The target is a nuclease from Gemmataceae, or possibly one domain of it. Its binding site is a helical surface where nonpolar side chains lie between an arginine and a pair of histidines.

Target sequence: MAKQDPVLKELRSAAKGLLFPSETDAPLEAFAWPGGDGPPDEAAVRANAKVDAEVPVERLTLADLTRTIPDEGRGPFLPLFAVLAHHLSGAAVFKVGETEIDVYIVGRTTDGRYAGVKTKVVET

Starting minibinder, 91 residues: SEARIRELEAEIEALEAEILKLKTIIFIIDLIINDLQNKIRGNIKGKFTNGERREIIAELQKIRAVLAAIVRELEEELARVEDELEEEEAQ

Modelled complex:
Amino acid sequence: MAKQDPVLKELRSAAKGLLFPSETDAPLEAFAWPGGDGPPDEAAVRANAKVDAEVPVERLTLADLTRTIPDEGRGPFLPLFAVLAHHLSGAAVFKVGETEIDVYIVGRTTDGRYAGVKTKVVET
Amino acid sequence: SEARIRELEAEIEALEAEILKLKTIIFIIDLIINDLQNKIRGNIKGKFTNGERREIIAELQKIRAVLAAIVRELEEELARVEDELEEEEAQ
């Protein structure tokens, strides 16, 4: 019998109750995608999230994303970001779109899949 | 026994919580190191000289290494306790 994915369970637990700050505070949801030959890149994100060619994708580091969260609200995210940084290889942030932005924090698991958390951000 | 199973489960939870706390501290150290490295790379003038920034990075790296070693030891202990739980559940 296959065991539940421990990385997804840990991500769900660490993300529980968090709301990523923006115009609309949104929860962070754990996800997994089929893996590729290396760490996730823009092409992998476009394919898995079904991103139209004309939609912009911006790549950030997890450190960069962390800095966008005001100091007084940052603390609750740090355990989640630690899980992402230490349990995934090549973890990176991809912001998809404009105004209504899908944010994917995704890295590669030891078994070769892509996993992470996703949220929605509204910027005007 | 069921009492022993509950003891092992409680120990696993305590180890997992401690490991996550330490990994969170390591992540914070890495953010600080990254910020200092960016300021060195950008030759940004401020409170610290680049020499002082490199000294702070070196001290943070020493602390990080100690924490990483502790995490490794706790992960080994967690694995031992998880094996013991599996054996107890098989009885």

Every structure and binding outcome here was computed, and none was measured.

The binder's first helix formed the starting interface. Its F27 lay among target L62, L78, F81, A82 and A85, flanked by binder L20, T24, I28 and L31. Each variant mutated the baseline, meaning the best binder so far. Below, residues belong to the binder unless identified as the target's.

In L31V/N34E/D35W, the old L31 had touched target A63, T66 and R67, while N34 hydrogen-bonded to that arginine and D35 grazed it. The predicted verdict was strongly destabilizing for binding. No reliable pose emerged, so contacts could not explain the loss.

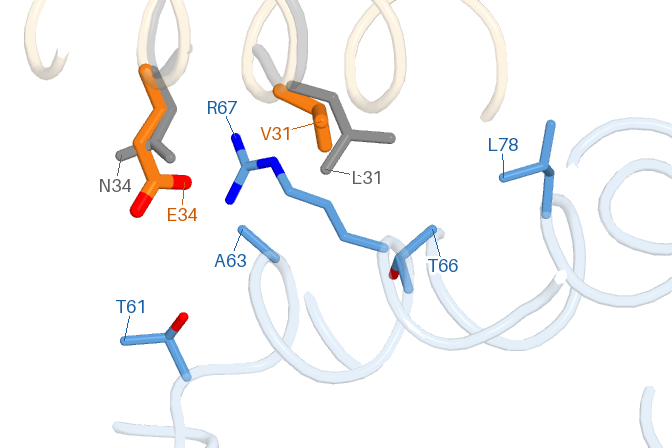
L31V/N34E is overlaid on the baseline pose, with old side chains gray, new ones orange, and target residues, including A63, T66 and R67, blue. The close-ups each come from a single predicted structure, whose polar contacts are dashed; some don't hold up in repeat predictions, and the text doesn't count them.

I19L/I26K/E77Q changed I26, which rested on target H86, and two residues outside the interface. Its modelled hold was firmer, and it became the baseline. K26 only brushed the histidine and K23 lost its backbone hydrogen bond there, but K23 gained a salt bridge to target E10 and E75 a hydrogen bond to target H86. These indirect gains may explain the improvement.

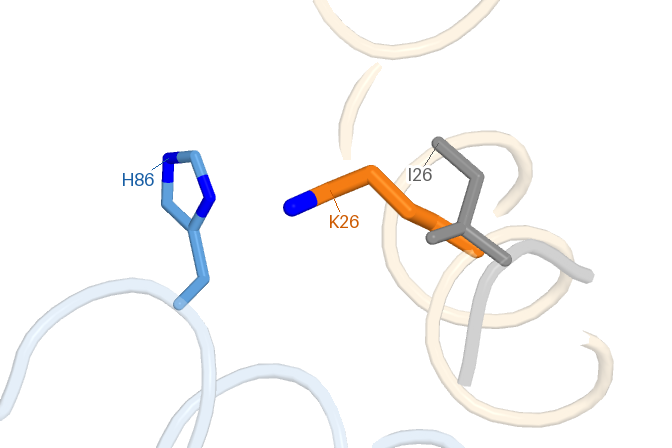
I26K is shown beside target H86.

E13D/K23R/N34D altered the noncontacting E13, the K23 that met target E10, H86 and H87, and the N34 bonded to target R67. The model suggested little effect on recognition, and the baseline stayed. D34 formed a salt bridge with the arginine, but R23 kept only target H86, and E75 lost its hydrogen bond. Gains and losses perhaps cancelled.

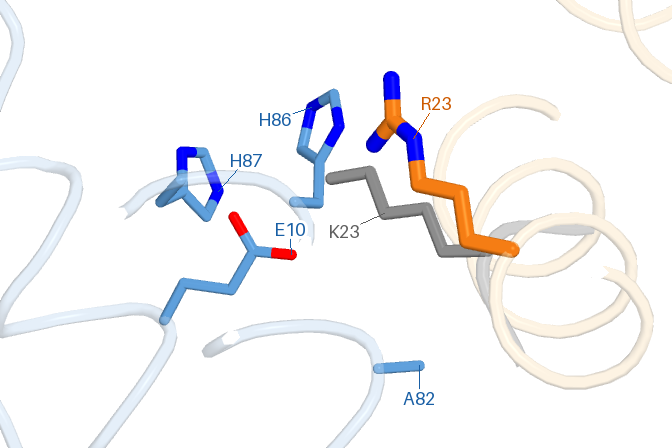
K23R is shown with target E10, H86 and H87.

L20A/I28M/D35G replaced residues lying against target P79, L78 and, marginally, R67. It appeared to leave predicted affinity much lower. The binder could not be placed with confidence; alanine offers less nonpolar surface and glycine tends to weaken helices, so either might have contributed.

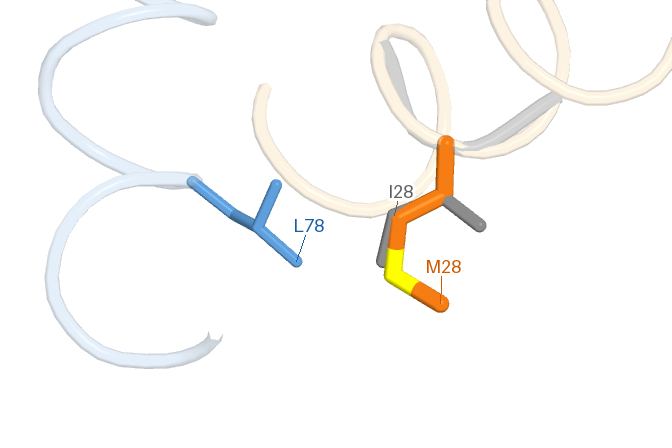
I28M is overlaid on the baseline pose beside target L78.

K23Q/T24L/L31N changed the lysine paired with target E10, the threonine on target L78 and P79, and the leucine on target A63 and T66. The computed verdict was a large destabilization of binding. No dependable pose remained, possibly because a charge pair was removed and a nonpolar contact made polar.

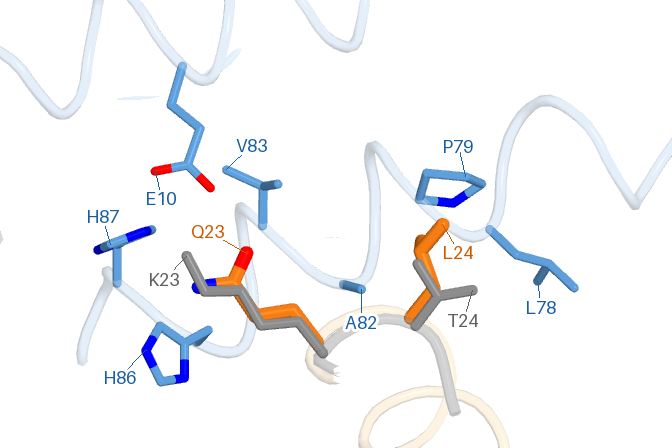
K23Q/T24L is overlaid on the baseline pose near target E10, L78, P79 and H86.

L31Y/D35E/E75S replaced the same leucine, the aspartate near target R67, and the glutamate bonded to target H86. Against the baseline, its predicted hold was far looser. Y31 kept the leucine's partners and E35 paired with the arginine, but positions 23, 34 and 75 lost hydrogen bonds to target H87, R67 and H86, respectively. Those losses probably outweighed the new salt bridge.

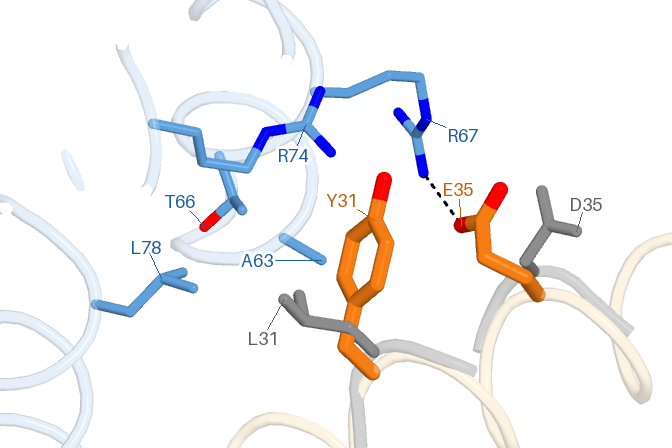
L31Y/D35E is shown with target A63, T66 and R67.

L20Y/F27L/N34W changed the central phenylalanine and the residues meeting target P79 and R67. The model suggested severely hindered recognition and gave no trustworthy pose. Leucine may have underfilled the nonpolar patch, although the two bulky additions could equally have been responsible.

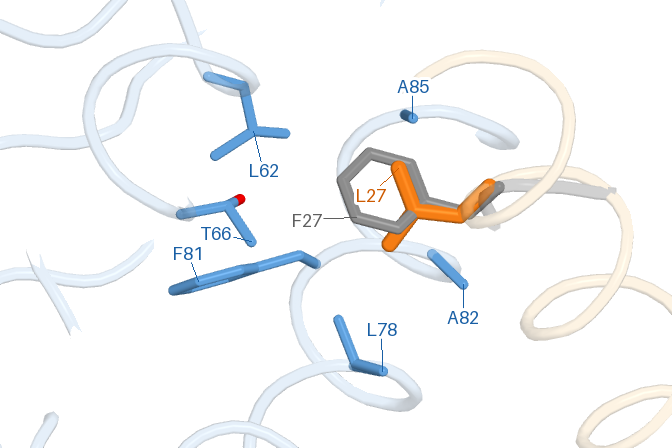
F27L is overlaid on the baseline pose among target L62, L78, F81, A82 and A85.

N34Y/D35E/E75K altered two neighbours of target R67 and the glutamate bonded to target H86. Computed affinity came out much lower. Y34 lay against target A63, E35 formed a salt bridge to the arginine, and K75 still bonded to the histidine. Losing the link from position 34 to the arginine may have mattered, but the contacts hardly explain so large a drop.

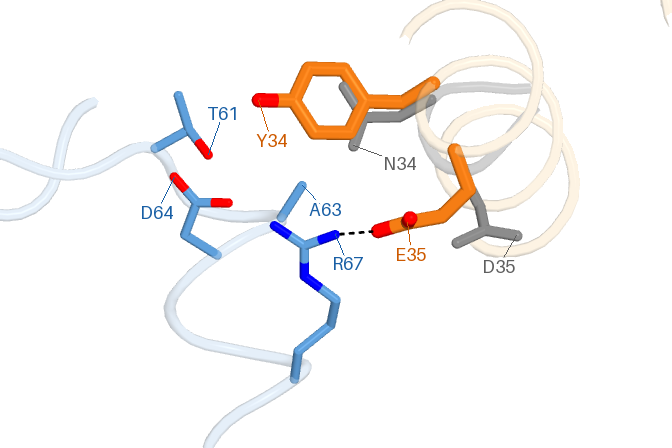
N34Y/D35E is shown with target A63, D64 and R67.

K23Y/I32R/N34D replaced the lysine spanning target E10, H86 and H87, the noncontacting I32, and the asparagine bonded to target R67. The predicted verdict was stabilizing for binding, making this the baseline. Y23 lay against both histidines, R32 found no steady partner, and D34 and D35 both formed salt bridges with the target arginine. Since N34D had earlier appeared in a neutral variant, its value may depend on the accompanying mutations.

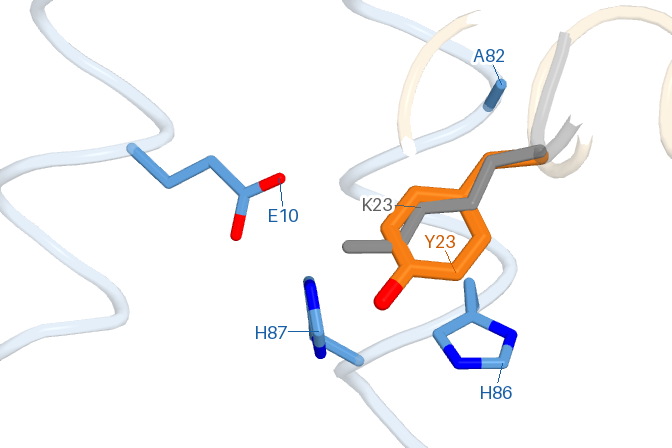
K23Y is shown with target E10, H86 and H87.

In N38Q/V71Q/E75L, the first two residues had grazed target R67 and H86, respectively, and E75 had bonded to that histidine. The modelled hold was looser than the baseline's. Both glutamines remained peripheral, L75 made no lasting contact, and Y23 exchanged contact with target H87 for a hydrogen bond to target H86. The leucine side chain cannot hydrogen-bond, which plausibly contributed.

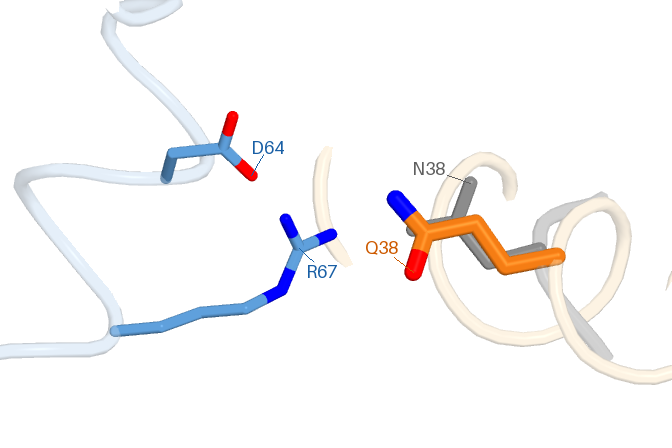
N38Q is shown with target D64 and R67.

L20F/L31V/E86L changed the leucine on target P79, the leucine on target A63 and T66, and binder E86, which paired with target K3. The model suggested greatly impaired recognition. F20 shifted to target V83, V31 no longer reached target T66, and the salt bridge vanished. Nonpolar character alone was apparently not enough; shape and reach may also have counted.

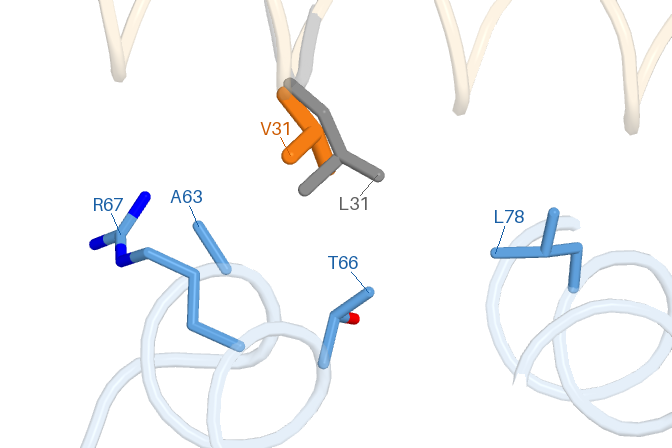
L31V is shown with target A63 and T66.

L20E/L31F/E86N replaced the same three residues, starting from the same contacts. It seemed to leave predicted affinity lower. F31 extended to target R67 and R74, while E20 bonded to target H87 but approached the negative target E10. Y23 left target H87 and bonded to target H86, E75 lost its bond, and N86 had no partner. Charge repulsion and lost contacts may have outweighed the ring's wider reach.

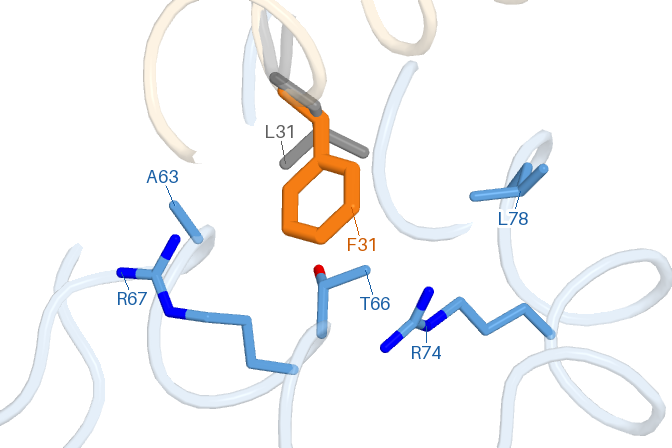
L31F is shown with target A63, T66, R67 and R74.

Y23I/D30S/E86D changed the tyrosine on target H86 and H87, the noncontacting D30, and the glutamate paired with target K3. The computed verdict was stabilizing for binding, and the variant became the baseline. I23 nestled against target A82, V83 and H86, and D34 gained contact with target A63. Neither S30 nor D86 steadily touched the target, so nonpolar packing at position 23 is a likely, though unisolated, cause.

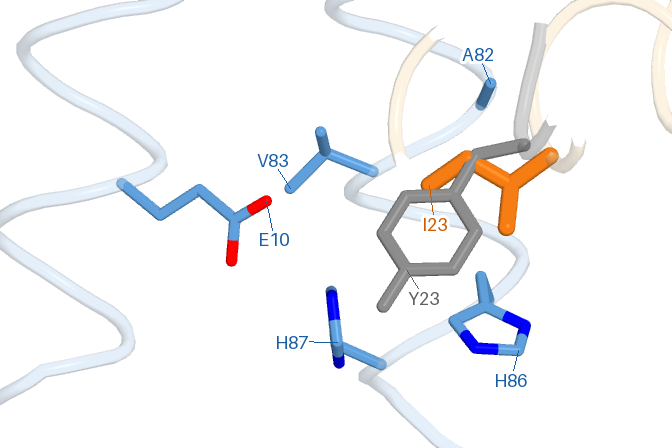
Y23I is shown with target A82, V83 and H86.

L19I/I56M/D86E involved only residues without steady target contacts. Its predicted hold was neither appreciably firmer nor looser, so the baseline was kept. The replacements also stayed out of the interface, which probably explains their small effect.

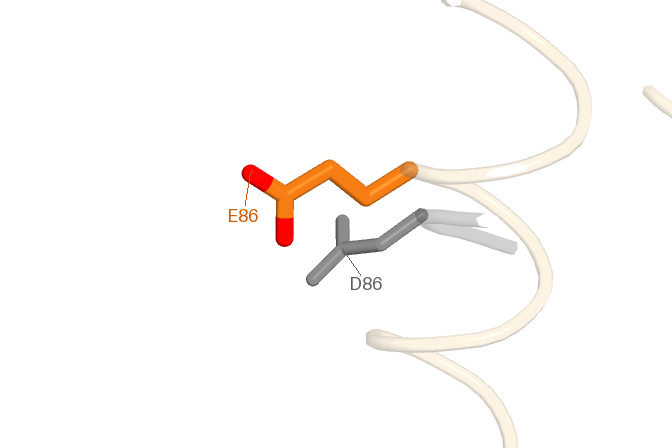
D86E is shown with no target residue near enough to draw.

I23S/D34N/E75K replaced the isoleucine on target A82, V83 and H86, the aspartate paired with target R67, and the glutamate bonded to target H86. The model suggested sharply hindered recognition, with no convincing pose. Removing nonpolar bulk and a negative charge may have weakened both ends of the interface at once.

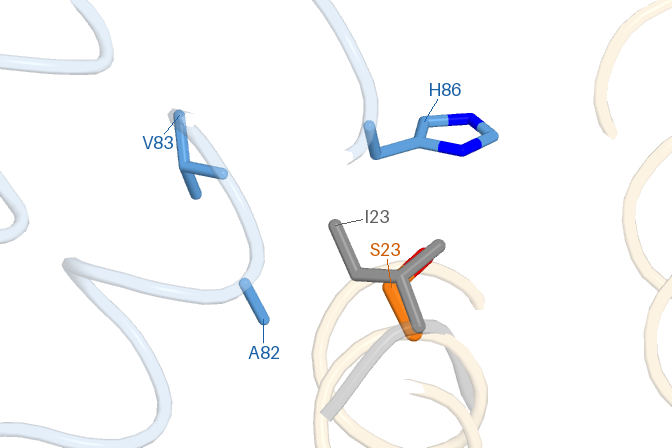
I23S is overlaid on the baseline pose near target A82, V83 and H86.

K26I/D34S/D35E changed the lysine brushing target H86 and both aspartates beside target R67. Expected affinity ended up far lower. I26 had no stable contact, and S34 and E35 merely skimmed the arginine. The neighbouring glutamate apparently could not replace the salt bridge from D34.

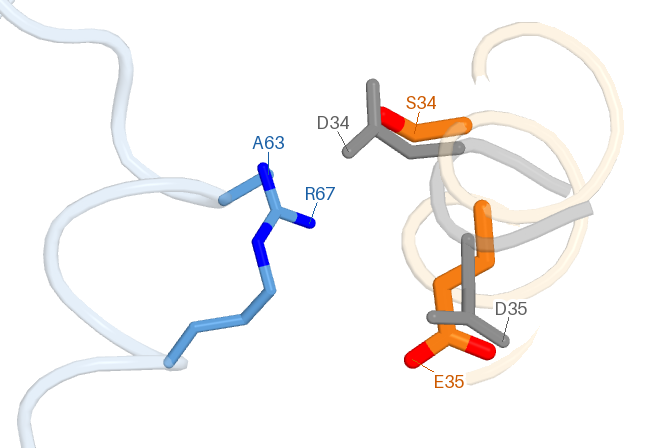
D34S/D35E is shown with target A63 and R67.

L20F/I23E/K26E altered the residues facing target P79, A82, V83 and H86. The predicted verdict was heavily destabilizing for binding. No pose was reliable, but placing a charge against the nonpolar target A82 and V83 was plausibly costly.

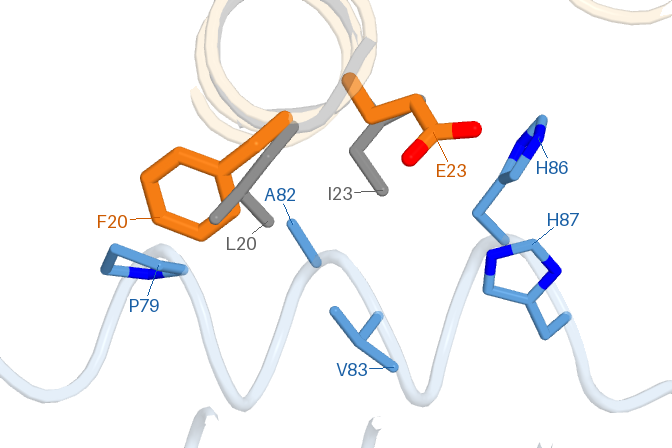
L20F/I23E is overlaid on the baseline pose near target P79, A82, V83 and H86.

The best design was therefore the baseline established by Y23I/D30S/E86D. Relative to the start it carried I19L/K23I/I26K/D30S/I32R/N34D/E77Q/E86D, and it was predicted to bind far better, with a confidently modelled interface.

Final sequence: SEARIRELEAEIEALEAELLKLITIKFIISLRIDDLQNKIRGNIKGKFTNGERREIIAELQKIRAVLAAIVRELEEQLARVEDELDEEEAQ

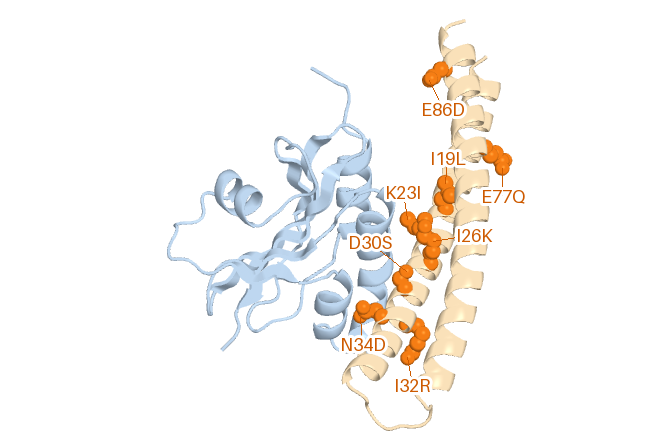
The final complex is shown with the target pale blue, the binder pale orange, and side chains differing from the start as orange spheres.

Because mutations always came in groups, preferences at single positions remain inferences. The predictions favor a helix with F27 in the target's central nonpolar patch, L20, T24 and I28 covering target L78 and P79, and L31 on target A63 and T66. They also favor a nonpolar side chain such as isoleucine at position 23, aspartate at 34 to pair with target R67 despite the nearby target D64, and glutamate at 75 to hydrogen-bond from the second helix to target H86. They argue against serine, glutamine or glutamate at 23, bulky aromatics at 34, and replacing L20, L31, D35 or E75, since every variant that did so was predicted to bind less well.